Self-study: a nanobody against an antibiotic biosynthesis monooxygenase

How does a small binder grip a surface that is greasy in the middle but charged and polar around it? The target is an antibiotic biosynthesis monooxygenase from Xanthomonadales, and the binder is a nanobody. Structures and outcomes here are all computed; no binding has been measured.

Target sequence: MSAGDAGIGLVVLYRWRLRPGAEDAFVQAWREITETLLRHGSFGSRLHRGDDGLWYGYAQWPDAATRAAATAAGAVDPALFARMSACIEASFPEIALAPVADLLRLPHNPTPG

Starting nanobody: QVQLQESGGGLVAAGGSLRLSCAASGNTFVINADGWYRQAPGKERELVASIFFMGFGYYADSVKGRFTISRDNAKNTVYLAMASLKPEDTAVYYCAASTTPRPTGGFLQEEDYKYWGQGTQVTVSS

Residues are numbered sequentially along each chain, not by an antibody scheme. On the target, F81, M84, V76, P78 and I88 offer nonpolar surface, W16 and Y14 add aromatic rings, and R67, R19 and E94 bring charge. The starting nanobody meets this site mainly with CDR2: F52, F53 and F56 all reach target F81, M54 sits against Y14, W16 and M84, and Y58 lies on P78 and F81. CDR3 adds P101 and F107. Each mutant is compared with the working design, the best so far, and replaces it only by scoring above it.

1. What happens when two loop glycines gain side chains, G55S in CDR2 and G106R in CDR3? G55 grazes target R67, T71 and E94, while G106 grazes F81 and A82. Prediction: the mutant scores far below the working design, which stays unchanged. The model finds no trustworthy placement, so no new contacts can be read. Perhaps the bulky, charged arginine suits the nonpolar F81 and A82 poorly.

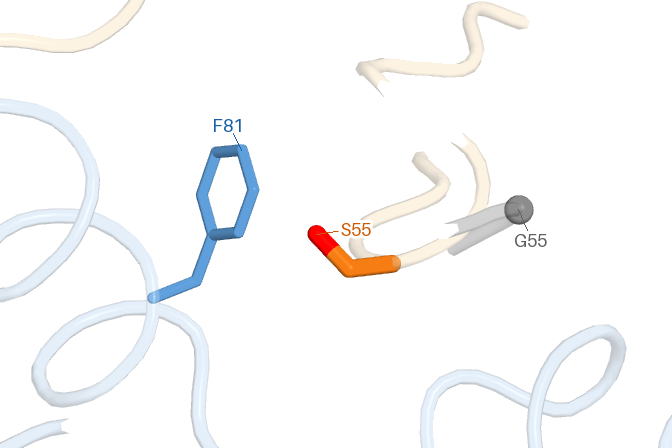
G55S and G106R in the earlier design's pose near target F81, with old side chains gray, new ones orange and target residues blue. Only one of the repeated predictions is pictured each time, with dashes for its possible hydrogen bonds; only those that persist from model to model count as bonds in the text.

2. Can F53L in CDR2 and F107Y in CDR3 improve the fit? F53 lies against target F81, M84, S85, I88 and S91; F107 rests on P78. Prediction: predicted affinity decreases sharply, and both mutations are dropped. The mutant's pose is too uncertain to show what replaces the old contacts. Leucine is nonpolar but lacks the aromatic ring, a possible loss at a site this broad.

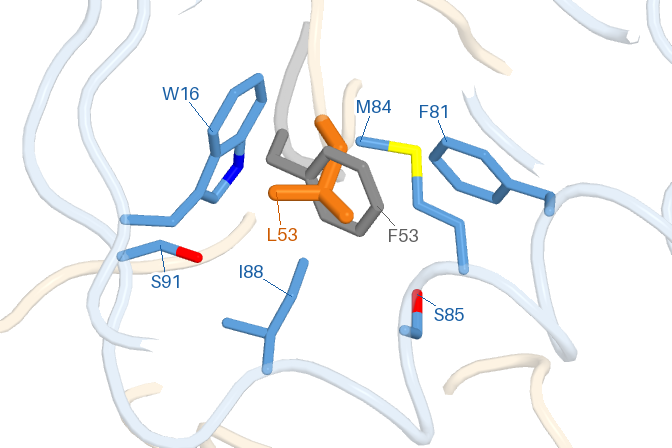
F53L beside target W16, F81, M84, S85, I88 and S91.

3. What do I31A in CDR1 and G105D in CDR3 do? I31 only brushes target S91, and G105 only brushes A82. Prediction: the mutant scores below the working design, which is kept. Neither A31 nor D105 holds a steady contact, and the unchanged P101 comes away from I88 and E89. Losing that CDR3 contact probably contributes, though which mutation causes it is unclear.

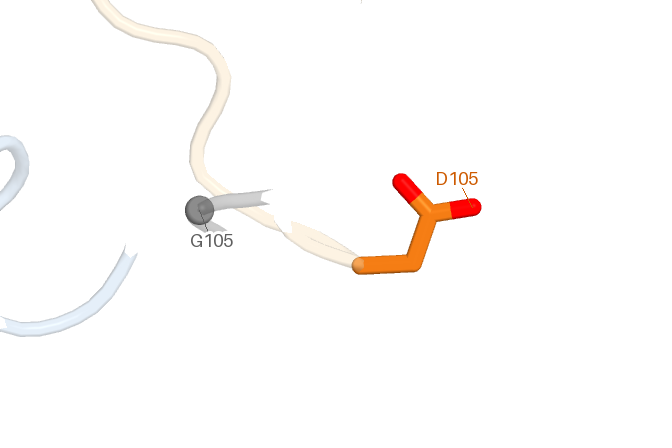
G105D, with the old binder laid onto the new pose and no target residue close enough to be drawn.

4. Do F52W and F56H, both in CDR2, suit the greasy patch? F52 sits on target F81, while F56 covers I33, L37, T71, V76 and F81. Prediction: far below the working design, so neither is kept. The modelled interface is not reliable enough to describe. Histidine is more polar than phenylalanine, a likely mismatch with V76 and L37, but the pair leaves the blame undivided.

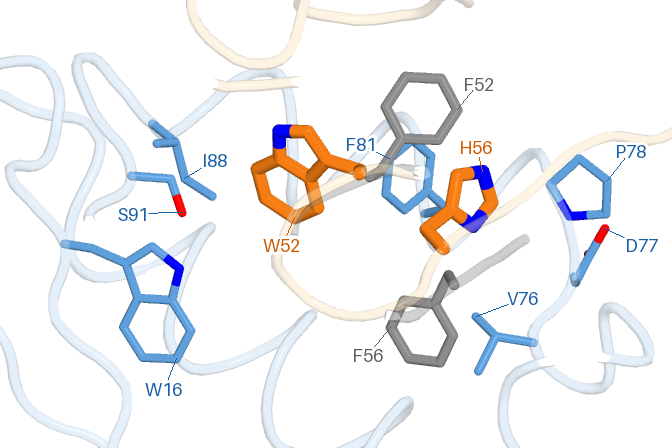
F52W and F56H in the earlier design's pose, near target W16, V76, D77, P78, F81, I88 and S91.

5. What follows from G55D and F56I, side by side in CDR2? G55 grazes target R67, T71 and E94; F56 has the wide nonpolar contact described above. Prediction: predicted affinity increases, and D55 and I56 enter the working design. D55 forms a salt bridge with R67 and a backbone H-bond to T71, despite the like charge of nearby E94. I56 keeps only V76 and F81, and P101 leaves E89. The new charge pairing plausibly outweighs the lost contact area.

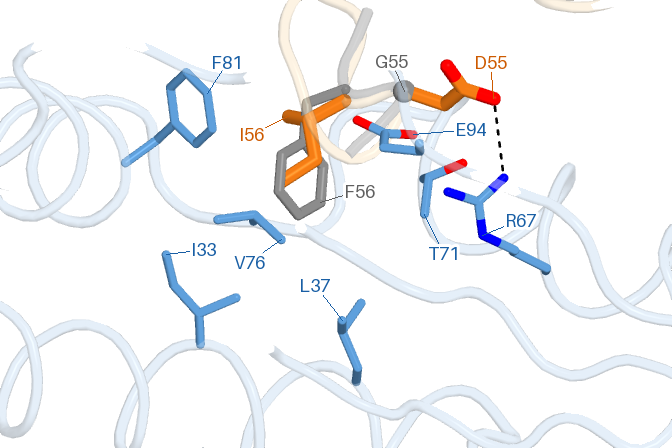
G55D and F56I near target I33, L37, R67, T71, V76, F81 and E94.

6. Can the working design take F52W and F53Q in CDR2 with P101M and P103Y in CDR3? F52 touches target F81; F53 touches W16, F81, M84, S85, I88 and S91; P101 touches I88 and makes a backbone H-bond to S85; P103 touches S85. Prediction: the mutant scores far below, and all four are dropped. W52 keeps F81, but the pose shifts. Q53 trades its nonpolar contacts for Y14 and H-bonds to W16, S91 and the backbone of F92. M101 moves to S91 and F92, and Y103 to I88 and S91. G57 loses its backbone H-bond with T71, and Y58 its H-bond to the backbone of V76. Polar Q53 may fit the nonpolar patch poorly.

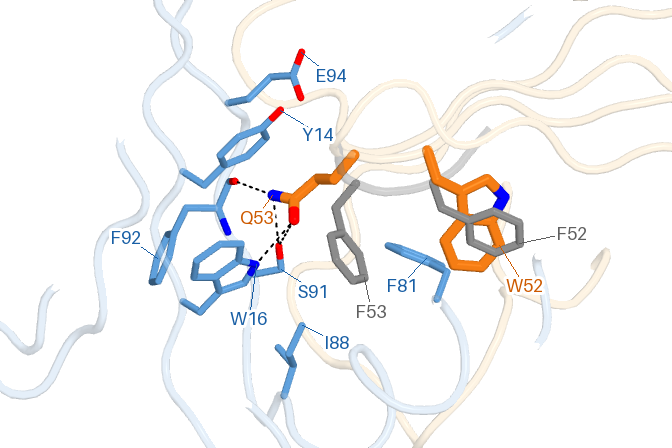
F52W and F53Q near target Y14, W16, F81, I88, S91, F92 and E94.

7. How do G57A in CDR2 and P103V in CDR3 fare? G57 shares a backbone-to-backbone H-bond with target T71, and P103 rests on S85. Prediction: the mutant scores above the working design and replaces it, carrying A57 and V103 forward. A57 keeps the T71 H-bond. V103 reaches F81 and A82 and adds a backbone H-bond to S85, while I56 gains T71. Small nonpolar side chains appear to suit both places, though the gain cannot be divided between them.

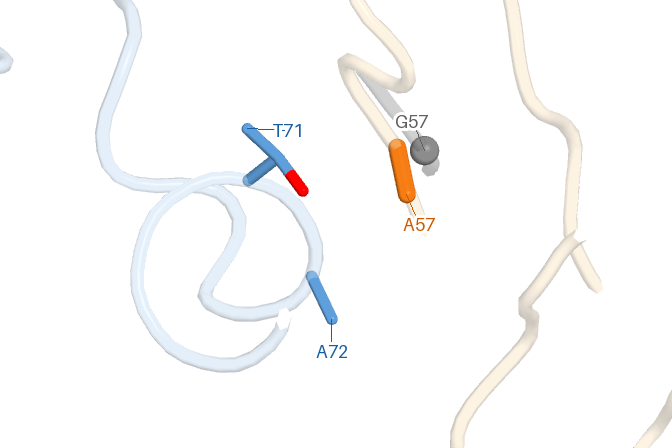
G57A near target T71 and A72.

8. What if F53S and I56R make CDR2 more polar? F53 still covers target W16, F81, M84, S85, I88 and S91, and I56 sits on T71, V76 and F81. Prediction: predicted affinity decreases greatly, and the working design stands. No dependable pose emerges. A small polar serine and a charged arginine both seem ill-matched to these largely nonpolar neighbors.

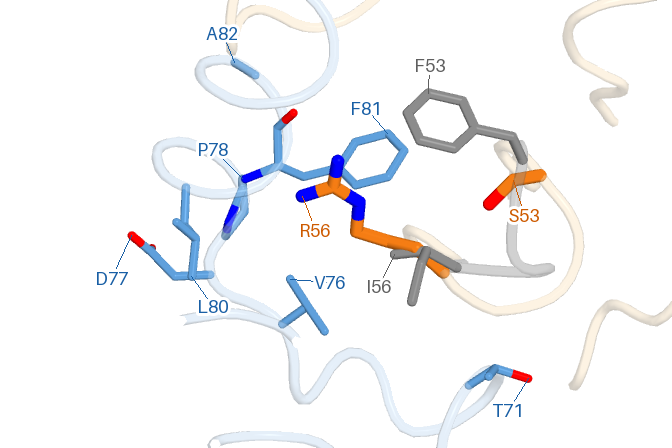
F53S and I56R in the earlier design's pose, near target T71, V76, D77, P78, L80, F81 and A82.

9. Does more aromatic bulk help, with Y58W in CDR2 and G106Y in CDR3? Y58 lies on target P78 and F81 and H-bonds to the backbone of V76; G106 grazes P78 and A82. Prediction: far below the working design, so both mutations go. W58 has no steady contact, whereas Y106 settles on P78. I56 loses T71, and R102 loses its H-bond to the backbone of I88. The added bulk may crowd the edge around P78.

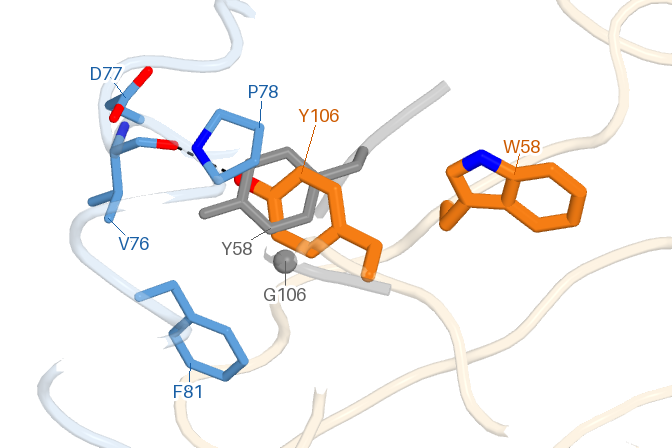
Y58W and G106Y near target V76, D77, P78 and F81.

10. What do F29E in CDR1 and F53G in CDR2 change? F29 barely reaches target P93, while F53 retains its broad contact from W16 to S91. Prediction: the mutant scores far below, and the working design is unchanged. Its placement cannot be trusted. Glycine removes the whole side chain at position 53, the likelier source of harm given how little F29 touches.

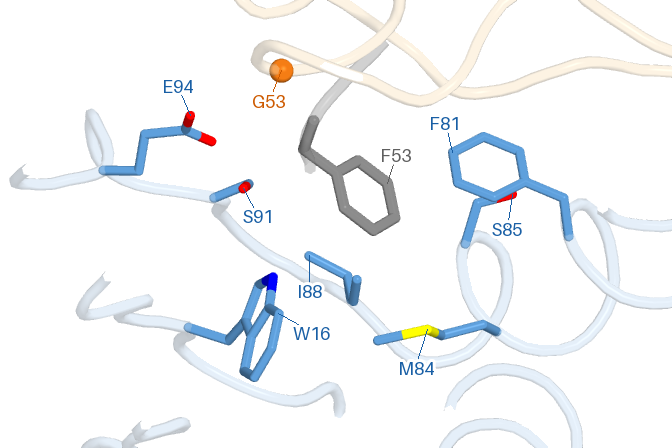
F53G in the earlier design's pose, near target W16, F81, M84, S85, I88, S91 and E94.

11. What does a fourfold change do: F53I and Y58F in CDR2, P101V and T104R in CDR3? F53 has the broad contact just described; Y58 touches target P78 and F81 and H-bonds to the backbone of V76; P101 sits on I88; T104 grazes A82. Prediction: predicted affinity increases, and all four mutations are carried forward. I53 keeps only F81, F58 keeps P78 and F81 without the H-bond, V101 stays on I88, and R104 still grazes A82. Y59 gains A72 and N73 gains an H-bond to E94, but M54 loses a backbone H-bond to E94 and I56 loses T71. These contacts do not clearly explain the gain.

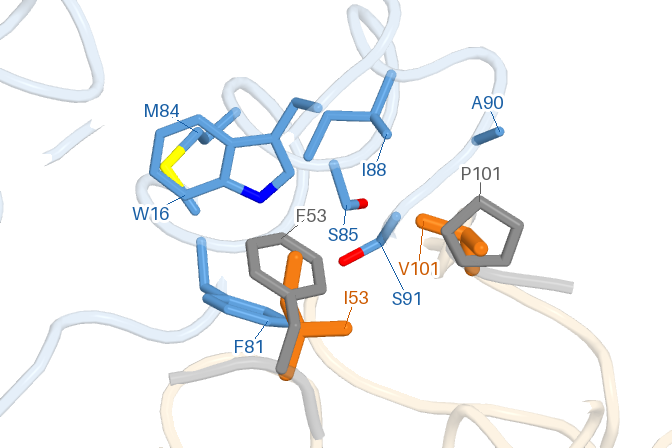
F53I and P101V near target W16, F81, M84, S85, I88, A90 and S91.

12. Do D34T in CDR1 and D112E in CDR3 matter? Neither aspartate has a steady target contact. Prediction: the mutant scores about level with the working design, which is retained. T34 and E112 also make no steady contact, which fits the flat result.

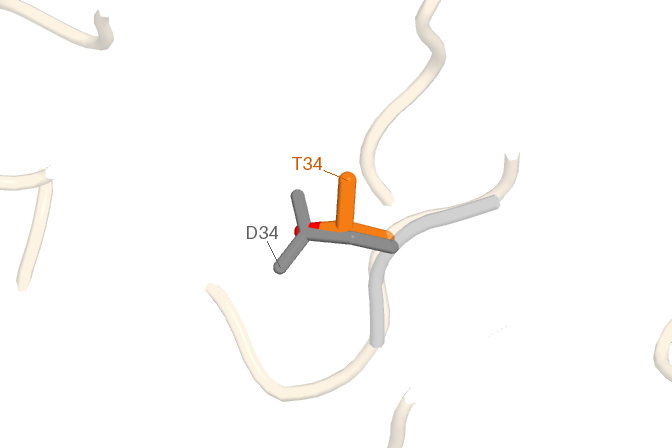
D34T, with no target residue close enough to be drawn.

13. What about F29D and A33G, both in CDR1? In the working design neither residue holds a steady target contact. Prediction: predicted affinity is roughly unchanged, and the mutations are not adopted. D29 now rests on target P93, G33 touches nothing steadily, and V103 in CDR3 loses A82. CDR1 seems to lie at the margin of this interface.

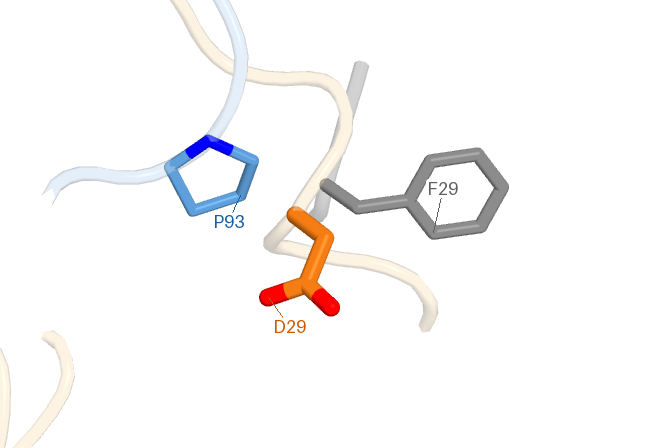
F29D near target P93.

14. Can CDR2 accept I53F together with D55S? I53 sits on target F81; D55 has its salt bridge with R67, a backbone H-bond to T71 and contact with T71. Prediction: far below the working design, so I53 and D55 remain. No new contacts can be assigned with confidence. Serine cannot supply the negative charge facing R67, and phenylalanine served at position 53 in earlier working designs, so D55S is the likelier culprit, though this is unproven.

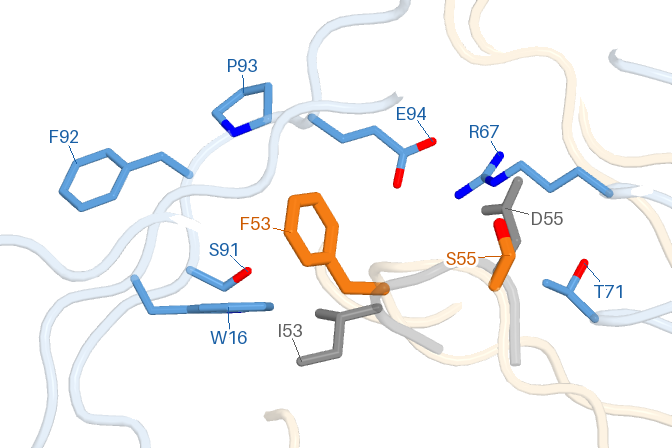
I53F and D55S in the earlier design's pose, near target W16, R67, T71, S91, F92, P93 and E94.

15. What do I53H and M54K do to the center of CDR2? I53 sits on target F81, and M54 on Y14, W16 and M84. Prediction: predicted affinity decreases by a wide margin, and both are rejected. The modelled pose is too doubtful to interpret. Charged lysine is a probable misfit where methionine meets aromatic and nonpolar side chains.

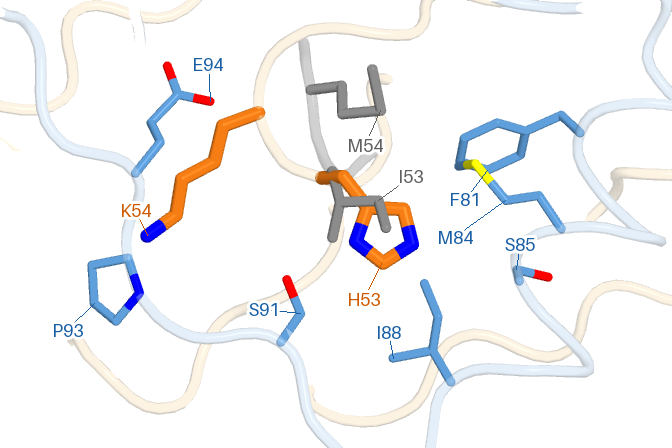
I53H and M54K in the earlier design's pose, near target F81, M84, S85, I88, S91, P93 and E94.

16. Is D55E with I56Y a gentler exchange? D55 pairs with target R67 and H-bonds through its backbone to T71; I56 touches V76 and F81. Prediction: the mutant still scores far below, and the working design holds. E55 keeps the salt bridge but loses the T71 contacts. Y56 covers V76, P78 and F81, yet A57 loses its H-bond with T71 and its contact with A72, and M54 exchanges W16 for W30. The longer glutamate and larger tyrosine may disturb the neighboring backbone contacts.

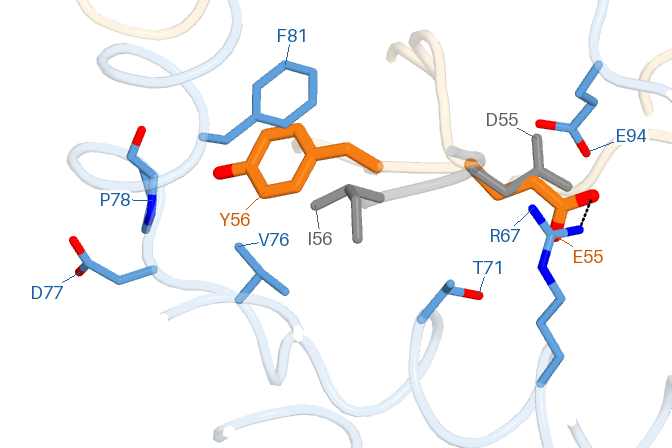
D55E and I56Y near target R67, T71, V76, D77, P78, F81 and E94.

17. How do F52V and I56K in CDR2 combine with G105K and G106S in CDR3? F52 sits on target F81, I56 on V76 and F81, and both glycines graze P78 and A82. Prediction: far below the working design, with nothing carried forward. The model gives no firm placement. Lysine at 56 puts charge against a nonpolar patch, a plausible part of the loss.

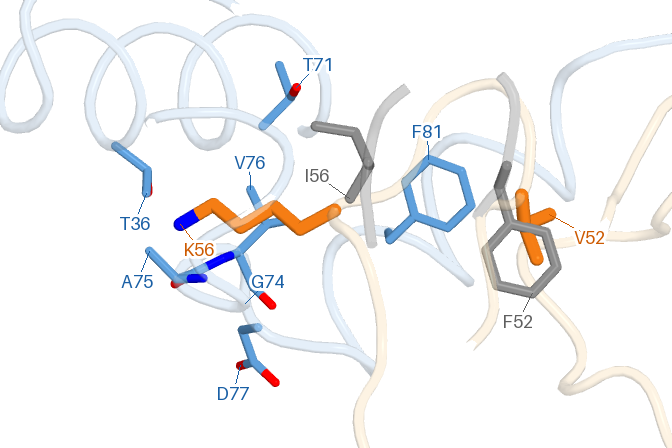
F52V and I56K in the earlier design's pose, near target T36, T71, G74, A75, V76, D77 and F81.

18. What happens with A57L and Y59F in CDR2, and V101I and G105P in CDR3? A57 H-bonds backbone to backbone with target T71 and touches A72; Y59 touches A72 and H-bonds to its backbone; V101 sits on I88; G105 grazes P78 and A82. Prediction: predicted affinity decreases strongly, and the working design stays. L57 touches T71 without the H-bond, F59 barely meets A72, I101 reaches I88 and A90, and P105 grazes A82. I53 gains S91, but D55 loses its backbone H-bond to T71, N73 its H-bond to E94, and R102 its contact with R19. The lost H-bonds probably outweigh the added nonpolar contact.

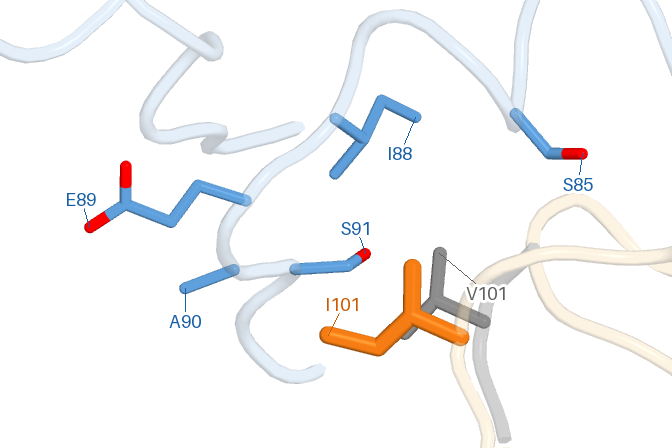
V101I near target S85, I88, E89, A90 and S91.

19. Finally, can D55Y and I56N replace the central CDR2 pair? D55 holds target R67 and T71, and I56 holds V76 and F81. Prediction: the mutant scores far below, and both mutations are dropped. No reliable interface is modelled. Tyrosine lacks aspartate's negative charge, and asparagine is polar where isoleucine meets nonpolar surface; either could contribute.

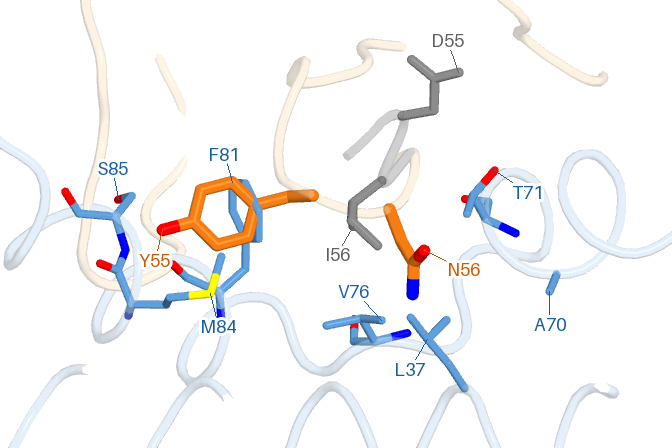
D55Y and I56N in the earlier design's pose, near target L37, A70, T71, V76, F81, M84 and S85.

The best design overall is the mutant from question 11, which scores far above the starting nanobody. It carries F53I, G55D, F56I, G57A, Y58F, P101V, P103V and T104R.

Final nanobody: QVQLQESGGGLVAAGGSLRLSCAASGNTFVINADGWYRQAPGKERELVASIFIMDIAFYADSVKGRFTISRDNAKNTVYLAMASLKPEDTAVYYCAASTTVRVRGGFLQEEDYKYWGQGTQVTVSS

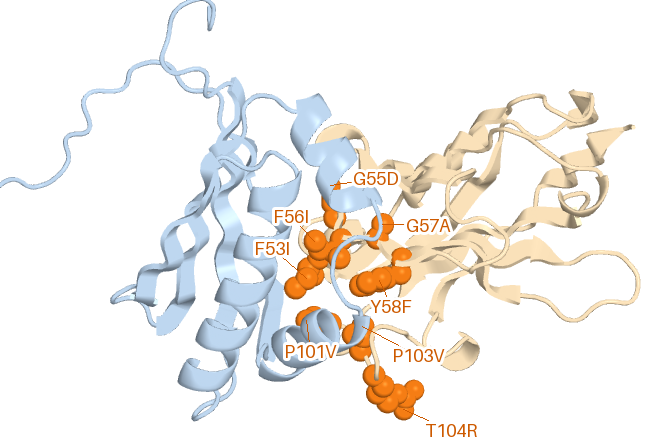
The whole final complex, with the target pale blue, the binder pale orange and the side chains that differ from the start shown as orange spheres.

What does this target want from a binder? The predictions favor a mostly nonpolar CDR2 centered on target F81. F52, I53, I56 and F58 all touch it, while M54 covers Y14, W16 and M84. Polar or charged replacements at 53, 54 and 56 appear only in mutants that score far below, though always alongside other mutations. Nonpolar character alone is not enough: F53L and F52V also sit in losing groups, and W58 loses its contacts.

At 55, aspartate is favored for its charge opposite R67 and its backbone H-bond to T71. Glutamate keeps the salt bridge but not that H-bond, and its mutant fails. Position 57 seems to want a small residue that preserves the H-bond with T71, and Y59 is best left able to H-bond to the backbone of A72.

In CDR3, V101 on I88 and V103 on F81 and A82 suit modest nonpolar side chains, while R102 H-bonds to the backbone of I88. Replacements for G105 and G106 occur only in losing mutants, so changing them looks risky, though no trial isolates either. The tested changes at 34 and 112, and F29D with A33G, leave the score about level, so those positions offer little leverage. The safest course the predictions suggest is to protect the nonpolar center and the D55 pairing, and to avoid bulk or charge that disturbs them.